The starting design was a nanobody of 112 residues, modelled against an IraD/Gp25-like domain-containing protein from Desulfurobacterium indicum (the sequence used may be one domain of it).

Target sequence: MVEGIEDLRQRVRIVLETPKGFDPHRPEFGSNIWQWLDRPFTEAMPNVIAEAYEAIERWITDFKVSQIKVEEANENGRFFFSIRGIWNGEAVEVEV

Starting nanobody sequence: EVQLVESGGGLVQAGGSLRLSCVASGINISLYFMAWYRQPPGNERDWVATIMRDGTAYADSVKGRFTVSRDNAKNTLYLQMNSLEPEDTATYYCWDRYDNIWGQGTLVTVSS

A model of the two together, with the target as the first chain:
Amino acid sequence: MVEGIEDLRQRVRIVLETPKGFDPHRPEFGSNIWQWLDRPFTEAMPNVIAEAYEAIERWITDFKVSQIKVEEANENGRFFFSIRGIWNGEAVEVEV
Amino acid sequence: EVQLVESGGGLVQAGGSLRLSCVASGINISLYFMAWYRQPPGNERDWVATIMRDGTAYADSVKGRFTVSRDNAKNTLYLQMNSLEPEDTATYYCWDRYDNIWGQGTLVTVSS
């Protein structure tokens, strides 16, 4: 269970942190969340949420997302995600 | 042509509830990322909530009190607002992310 959920967490982290076009074998893999790192929180949030949702929906098809919470870390301008959904028939929450 | 029309705003006492509606035309809201924003008097627009195809997200200031939902048959987005506080006083707007279209807004005033 813990090892399985950690694999899910790593897959989610990779898809969200990989800029689209970075993998030449899969140019559509990833997300464009990076575009919002220097934008005001209230402008960025719905766009970051949409990018994260679409990336997971497309590339992590065994995870059905129901909620996304996004926080920007003040020190480094990095987004943190808490993502709830259904994985293998169970409700889970992953943090990336 | 995409149009969004908000309604349901009004005057309500603190602690009360209100449900806002946003009727869409020219798009199928079941396929779209939609959001509610609000603009307090004399301030900039602030993000409130987003509805995804099968999920939702909320600003911390409204989490647990507000619920975003939609009725696909009526092509209408809703914002159920419970436990209202005077700080929730604002003009509320719905927003179509894909087309970057805003409604005209509906005013909510919460009195103490």

Residues are numbered sequentially along each chain. Structures and outcomes alike were computed, not measured: each effect came from comparing how a structure prediction model rated the interfaces.

In the starting pose, the nanobody sat across a helical surface of the target (Thr42 to Glu57) and the edge of a neighboring strand (Val65 to Lys69). Binder Trp47 and Trp95 both lay against target Pro46, with Trp47 also reaching Met45 and Ile49. Binder Tyr37 touched Pro46 too, and its side chain hydrogen-bonded to the backbone of target Thr42. In CDR1, binder Phe33 covered target Ala50, Tyr53 and Glu54. In CDR2, binder Met52 met target Ile49, Tyr53 and Ile68, binder Arg53 formed a salt bridge with target Glu57, and binder Thr56 paired backbone to backbone with target Ser66 and Ile68. In CDR3, binder Arg97 hydrogen-bonded to target Asn47. Binder Asp60 formed a salt bridge with target Lys69, while binder Lys63 sat near the like charges of target Lys69 and Arg84.

## Round 1: R53S + R97W

Affinity for the target after R53S + R97W was predicted to be greatly reduced, so the working design stayed as it was. Binder Arg53 (CDR2) had contacted target Tyr53 and bridged to Glu57; binder Arg97 (CDR3) had bonded to target Asn47 and rested on Ala50. The variant's pose was too uncertain to show what replaced these contacts. Both edits removed a positive charge, a likely cost beside an acidic residue such as Glu57, but the two effects cannot be separated.

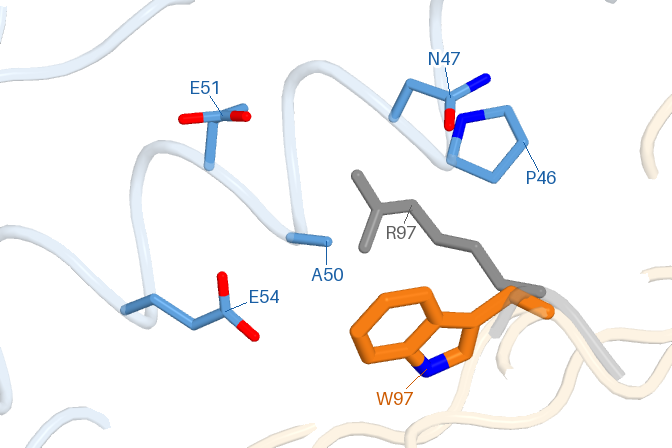
Close-up of R97W laid onto the earlier design's pose, with the old side chain in gray, the new one in orange and target residues including Pro46, Asn47 and Ala50 in blue. Only one of the repeated predictions is pictured each time, with dashes for its possible hydrogen bonds; the description keeps to bonds found in a majority of the models.

## Round 2: R53K + G55S

With R53K + G55S, this binder was predicted to grip the target worse, and neither edit was kept. Lysine preserved the positive charge opposite target Glu57. Binder Gly55, also in CDR2, had only grazed target Tyr53, Val65 and Ser66, and serine gave it a small polar side chain. Without a dependable pose for the variant, the contacts do not show which edit was responsible.

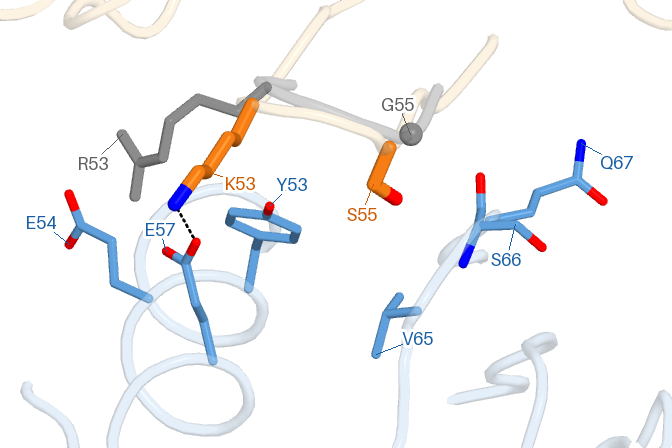
Close-up of R53K and G55S, with target residues including Tyr53, Glu57, Val65 and Ser66.

## Round 3: R53M

Our model estimated that R53M strongly diminished binding, and the working design was retained. This edit tested binder position 53 alone. Methionine is long and flexible but uncharged, so it could not replace the salt bridge to target Glu57. Losing that charge pairing probably contributed to the drop, although the new pose was not reliable enough to confirm it.

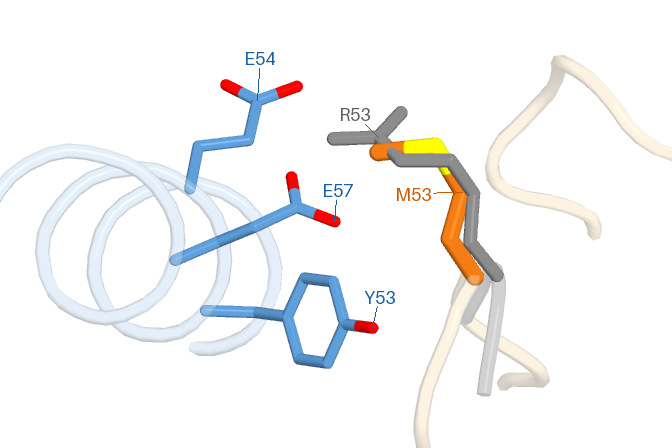
Close-up of R53M laid onto the earlier design's pose, with target Tyr53, Glu54 and Glu57.

## Round 4: F33V

Binding-wise, the F33V variant was predicted to be impaired, and Phe33 remained in the working design. The phenylalanine, in CDR1, had spread over target Ala50, Tyr53 and Glu54. Valine is also greasy but smaller and has no ring, so it probably covered less of this patch. Its actual contacts could not be read with confidence.

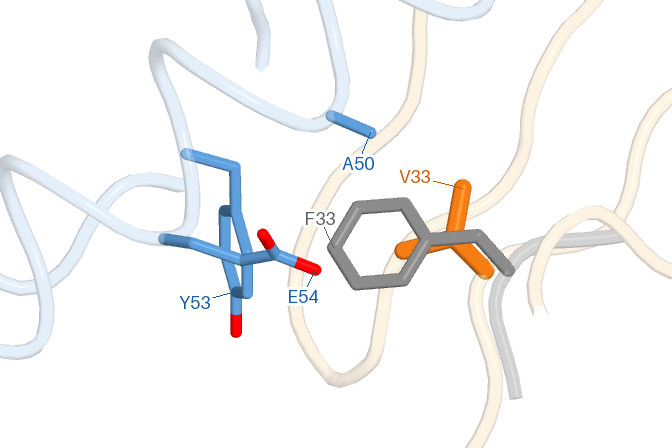
Close-up of F33V, with target Ala50, Tyr53 and Glu54.

## Round 5: A57S + R97Y

Affinity for the target after A57S + R97Y was predicted to be much reduced, and both edits were dropped. Binder Ala57, at the end of CDR2, had touched target Ile49, where serine would be more polar. At binder position 97, tyrosine gave up the positive charge of the arginine that had bonded to target Asn47. Either change might have hurt; the uncertain pose offered no way to apportion the loss.

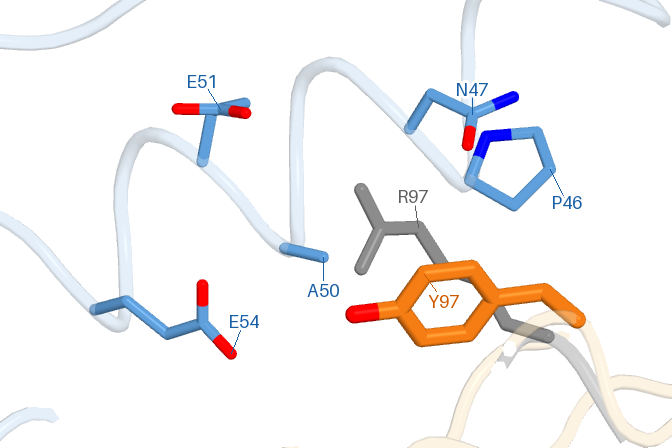
Close-up of R97Y laid onto the earlier design's pose, with target residues including Pro46, Asn47 and Ala50.

## Round 6: A57S

With A57S, this binder was predicted to grip the target worse, and Ala57 was kept. Here the serine was tested alone. It is close to alanine in size but carries a hydroxyl, which probably suited the greasy side chain of target Ile49 less well. The model gave no firm picture of the new contact.

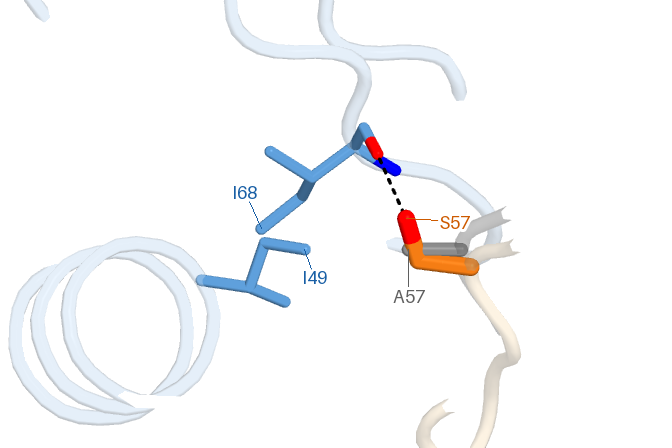
Close-up of A57S, with target Ile49 and Ile68.

## Round 7: F33T + T56I

Our model estimated that F33T + T56I diminished binding, and the working design did not change. Threonine at binder position 33 replaced a large aromatic ring with a small, partly polar side chain facing target Ala50, Tyr53 and Glu54. Binder Thr56 had been joined to target Ser66 and Ile68 through backbone hydrogen bonds, which do not directly require its side chain. The loss of the ring may have mattered, but the pair was never split and its pose was unclear.

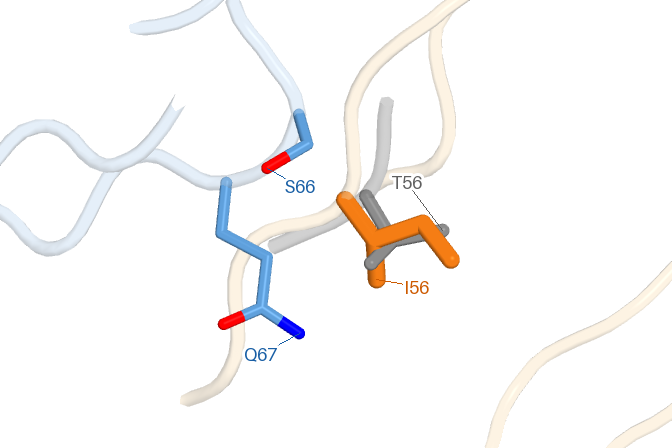
Close-up of T56I, with target Ser66 and Gln67.

## Round 8: F33Y

Binding-wise, the F33Y variant was predicted to be severely impaired, and it was not carried forward. Tyrosine kept the aromatic ring of binder Phe33 and added a hydroxyl. An aromatic ring was therefore not sufficient here, and the added polar group may have fitted poorly among target Ala50, Tyr53 and Glu54. The variant's own contacts remained unresolved.

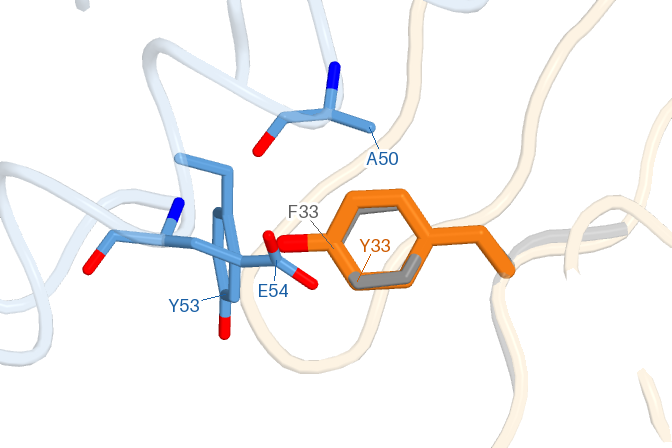
Close-up of F33Y laid onto the earlier design's pose, with target Ala50, Tyr53 and Glu54.

## Round 9: G55A

Affinity for the target after G55A was predicted to be improved, and Ala55 entered the working design. Binder Gly55 had made only glancing contact with target Tyr53, Val65 and Ser66; alanine settled firmly against all three. The added methyl group probably supplied a little apolar contact that glycine could not. Binder Met52 lost its contact with target Ile68, but the net prediction was still favorable.

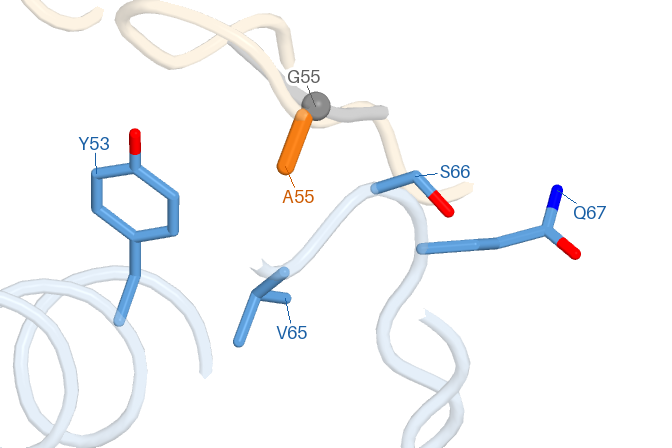
Close-up of G55A, with target Tyr53, Val65, Ser66 and Gln67.

## Round 10: F33S

With F33S, this binder was predicted to grip the target far worse, so the working design kept Phe33 alongside Ala55. Serine is small and polar, and it probably left much of the surface once covered by the ring, at target Ala50, Tyr53 and Glu54, without a partner. No trustworthy pose emerged to show the remaining contacts.

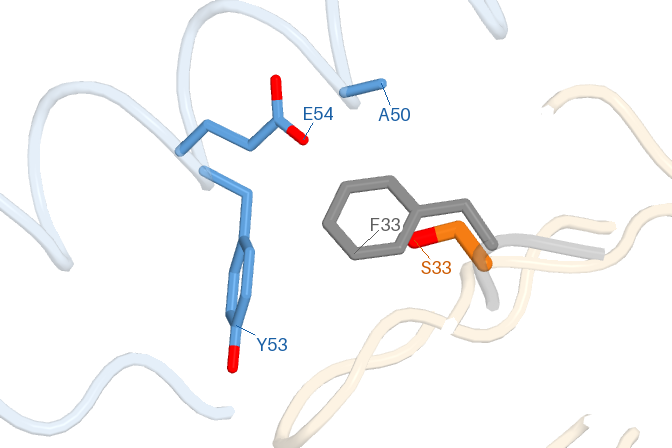
Close-up of F33S laid onto the earlier design's pose, with target Ala50, Tyr53 and Glu54.

## Round 11: M52F + Y98N

Our model estimated that M52F + Y98N sharply diminished binding, and both edits were set aside. Binder Met52, in CDR2, had rested on target Ile49 and Tyr53; phenylalanine is also greasy but more rigid. Binder Tyr98, in CDR3, had only brushed target Glu54 before asparagine replaced it. The contacts do not identify the cause, since the pose was unsettled and the edits came together.

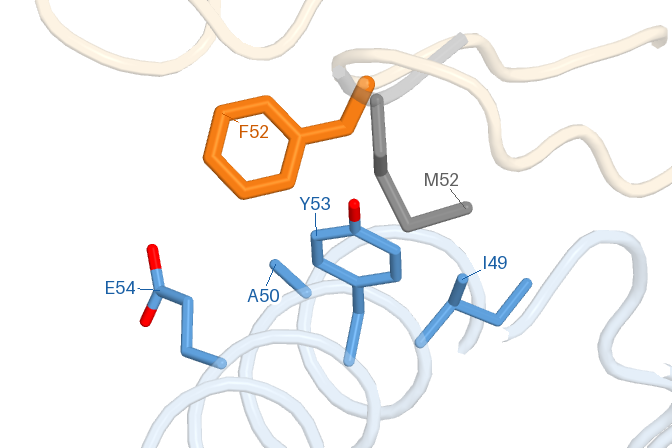
Close-up of M52F, with target Ile49, Ala50, Tyr53 and Glu54.

## Round 12: I29S

Binding-wise, the I29S variant was predicted to be improved, and Ser29 joined the working design. Binder position 29, in CDR1, had no steady contact with the target before or after the edit. Elsewhere, the backbone of binder Trp47 gained a hydrogen bond to target Thr42, and binder Arg97 gained a salt bridge with target Glu54. These gains accompanied the better prediction, but the contacts do not explain how a change at position 29 produced them.

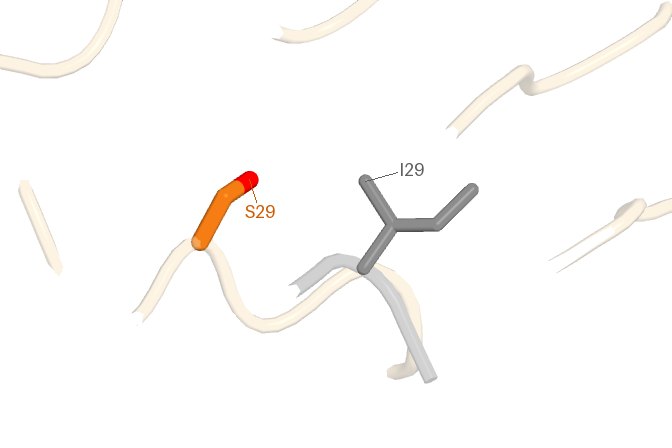
Close-up of I29S, the old binder laid onto the new pose, with no target residue close enough to be drawn.

## Round 13: R53L + Y98F

Affinity for the target after R53L + Y98F was predicted to be greatly reduced, and the working design was left alone. Leucine removed the charge that binder Arg53 had paired with target Glu57, a probable source of loss. Binder Tyr98 had no steady target contact by this stage, and phenylalanine merely removed its hydroxyl. Still, the edits were not tested apart in this round, and the new contacts were too doubtful to interpret.

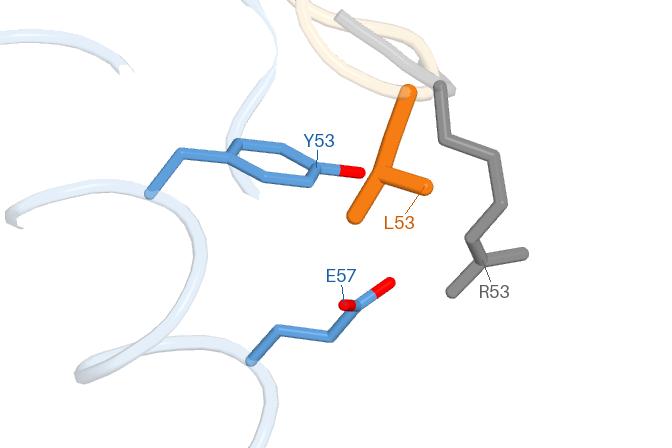
Close-up of R53L laid onto the earlier design's pose, with target Tyr53 and Glu57.

## Round 14: F33H + M52V

With F33H + M52V, this binder was predicted to grip the target better, and both edits were adopted. Histidine at binder position 33 gave up most of the phenylalanine's contacts, only brushing target Glu54. Valine at position 52 exchanged target Ile49 for Ala50 while keeping Tyr53. Nearby, binder Thr50 reached target Ile49 and binder Arg53 lay more closely against Glu57, though binder Asp54 lost its backbone hydrogen bond to target Tyr53. The gain may reflect this wider rearrangement; neither edit can claim it alone.

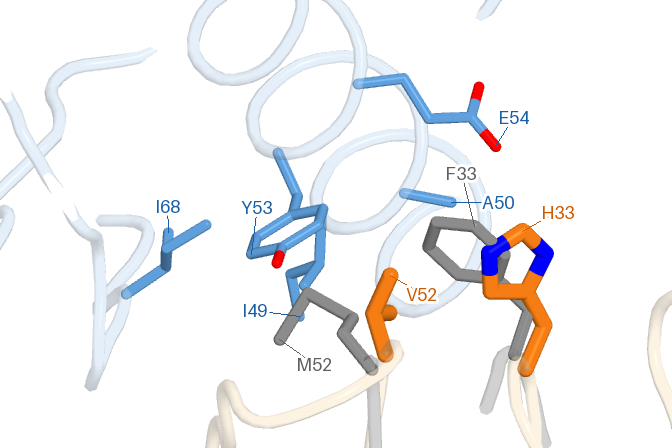
Close-up of F33H and M52V, with target residues including Ile49, Ala50, Tyr53 and Glu54.

## Round 15: R97K

Our model estimated that R97K diminished binding, and Arg97 was retained. Binder Arg97 had hydrogen-bonded to target Asn47 and rested on Ala50. Lysine kept the positive charge but only skimmed both residues, and the hydrogen bond disappeared. Charge alone therefore did not appear to be enough at this position.

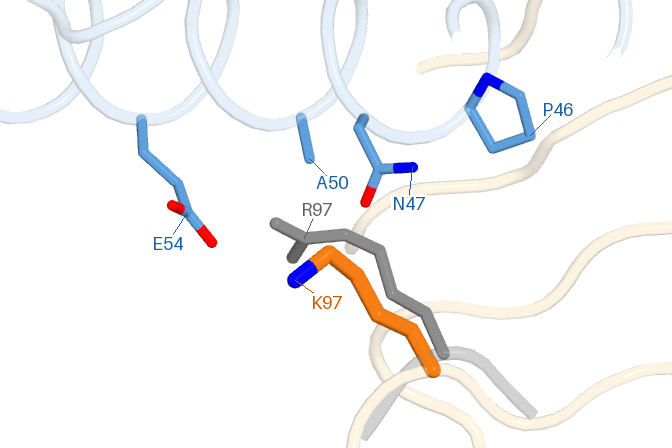
Close-up of R97K, with target Pro46, Asn47, Ala50 and Glu54.

## Round 16: A57V + R97L

Binding-wise, the A57V + R97L variant was predicted to be severely impaired, and neither edit was kept. Valine made binder position 57 bulkier beside target Ile49. Leucine removed both the charge of binder Arg97 and its ability to hydrogen-bond to target Asn47, which probably hurt. The share due to valine is unknown, as the pose was not dependable.

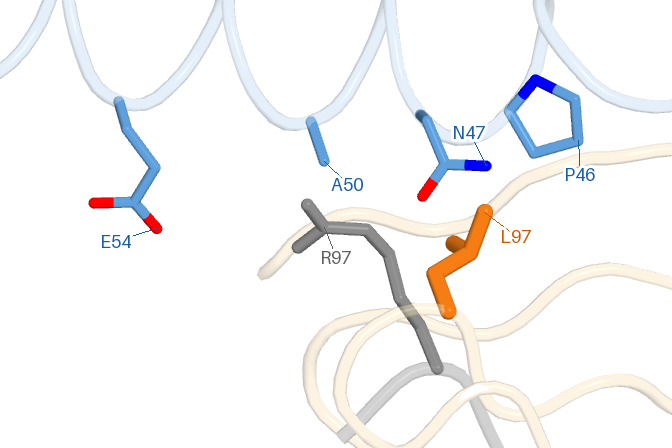
Close-up of R97L, with target Pro46, Asn47, Ala50 and Glu54.

## Final design and what the target favors

The best design overall was the product of round 14, carrying I29S, F33H, M52V and G55A. It was predicted to bind far better than the start, with moderate confidence in its modelled interface.

Final nanobody sequence: EVQLVESGGGLVQAGGSLRLSCVASGINSSLYHMAWYRQPPGNERDWVATIVRDATAYADSVKGRFTVSRDNAKNTLYLQMNSLEPEDTATYYCWDRYDNIWGQGTLVTVSS

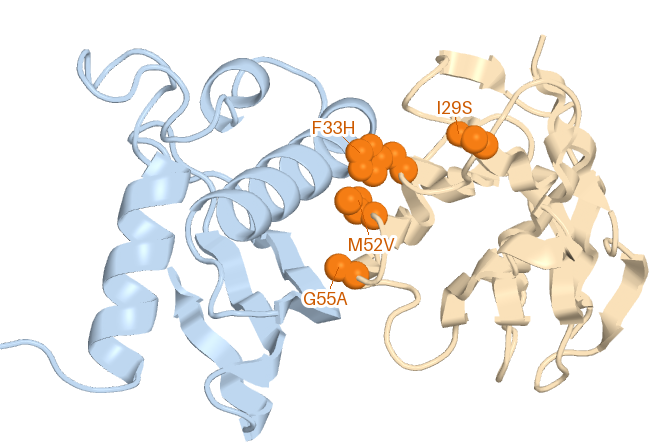
The whole final complex, with the target in pale blue, the binder in pale orange and the side chains that differ from the start as orange spheres.

The predictions favor a binder that combines greasy contacts on the target's helices with a few well-placed polar ones. Around target Pro46, the final model used binder Tyr37, Trp47 and Trp95. These aromatics were never varied, so keeping them is a reasonable default, not a tested rule.

Arginine is the favored choice at binder positions 53 and 97. At 53 it pairs with target Glu57; methionine alone was predicted to be much worse, and serine, leucine and lysine also fared poorly, though only alongside other edits. At 97 it bonds to target Asn47; lysine alone was predicted to be worse, and tryptophan, tyrosine and leucine failed in combinations.

Small, apolar alanine is favored at binder positions 55 and 57. It helped at 55, while serine alone hurt at 57. Serine at 55 and valine at 57 were seen only in losing pairs, so the case against them is weaker.

Binder positions 33 and 52 are best considered together. Valine, tyrosine and serine each hurt when they replaced Phe33 alone, yet histidine was accepted alongside valine at 52. Whether either works without the other is unknown, and phenylalanine at 52 was tried only in a losing pair.

Serine at position 29 was predicted to help without touching the target, so useful edits need not lie at the contact surface. Finally, binder Asp60 suits target Lys69, whereas binder Lys63 remains near like charges, a possible weakness that no round tested.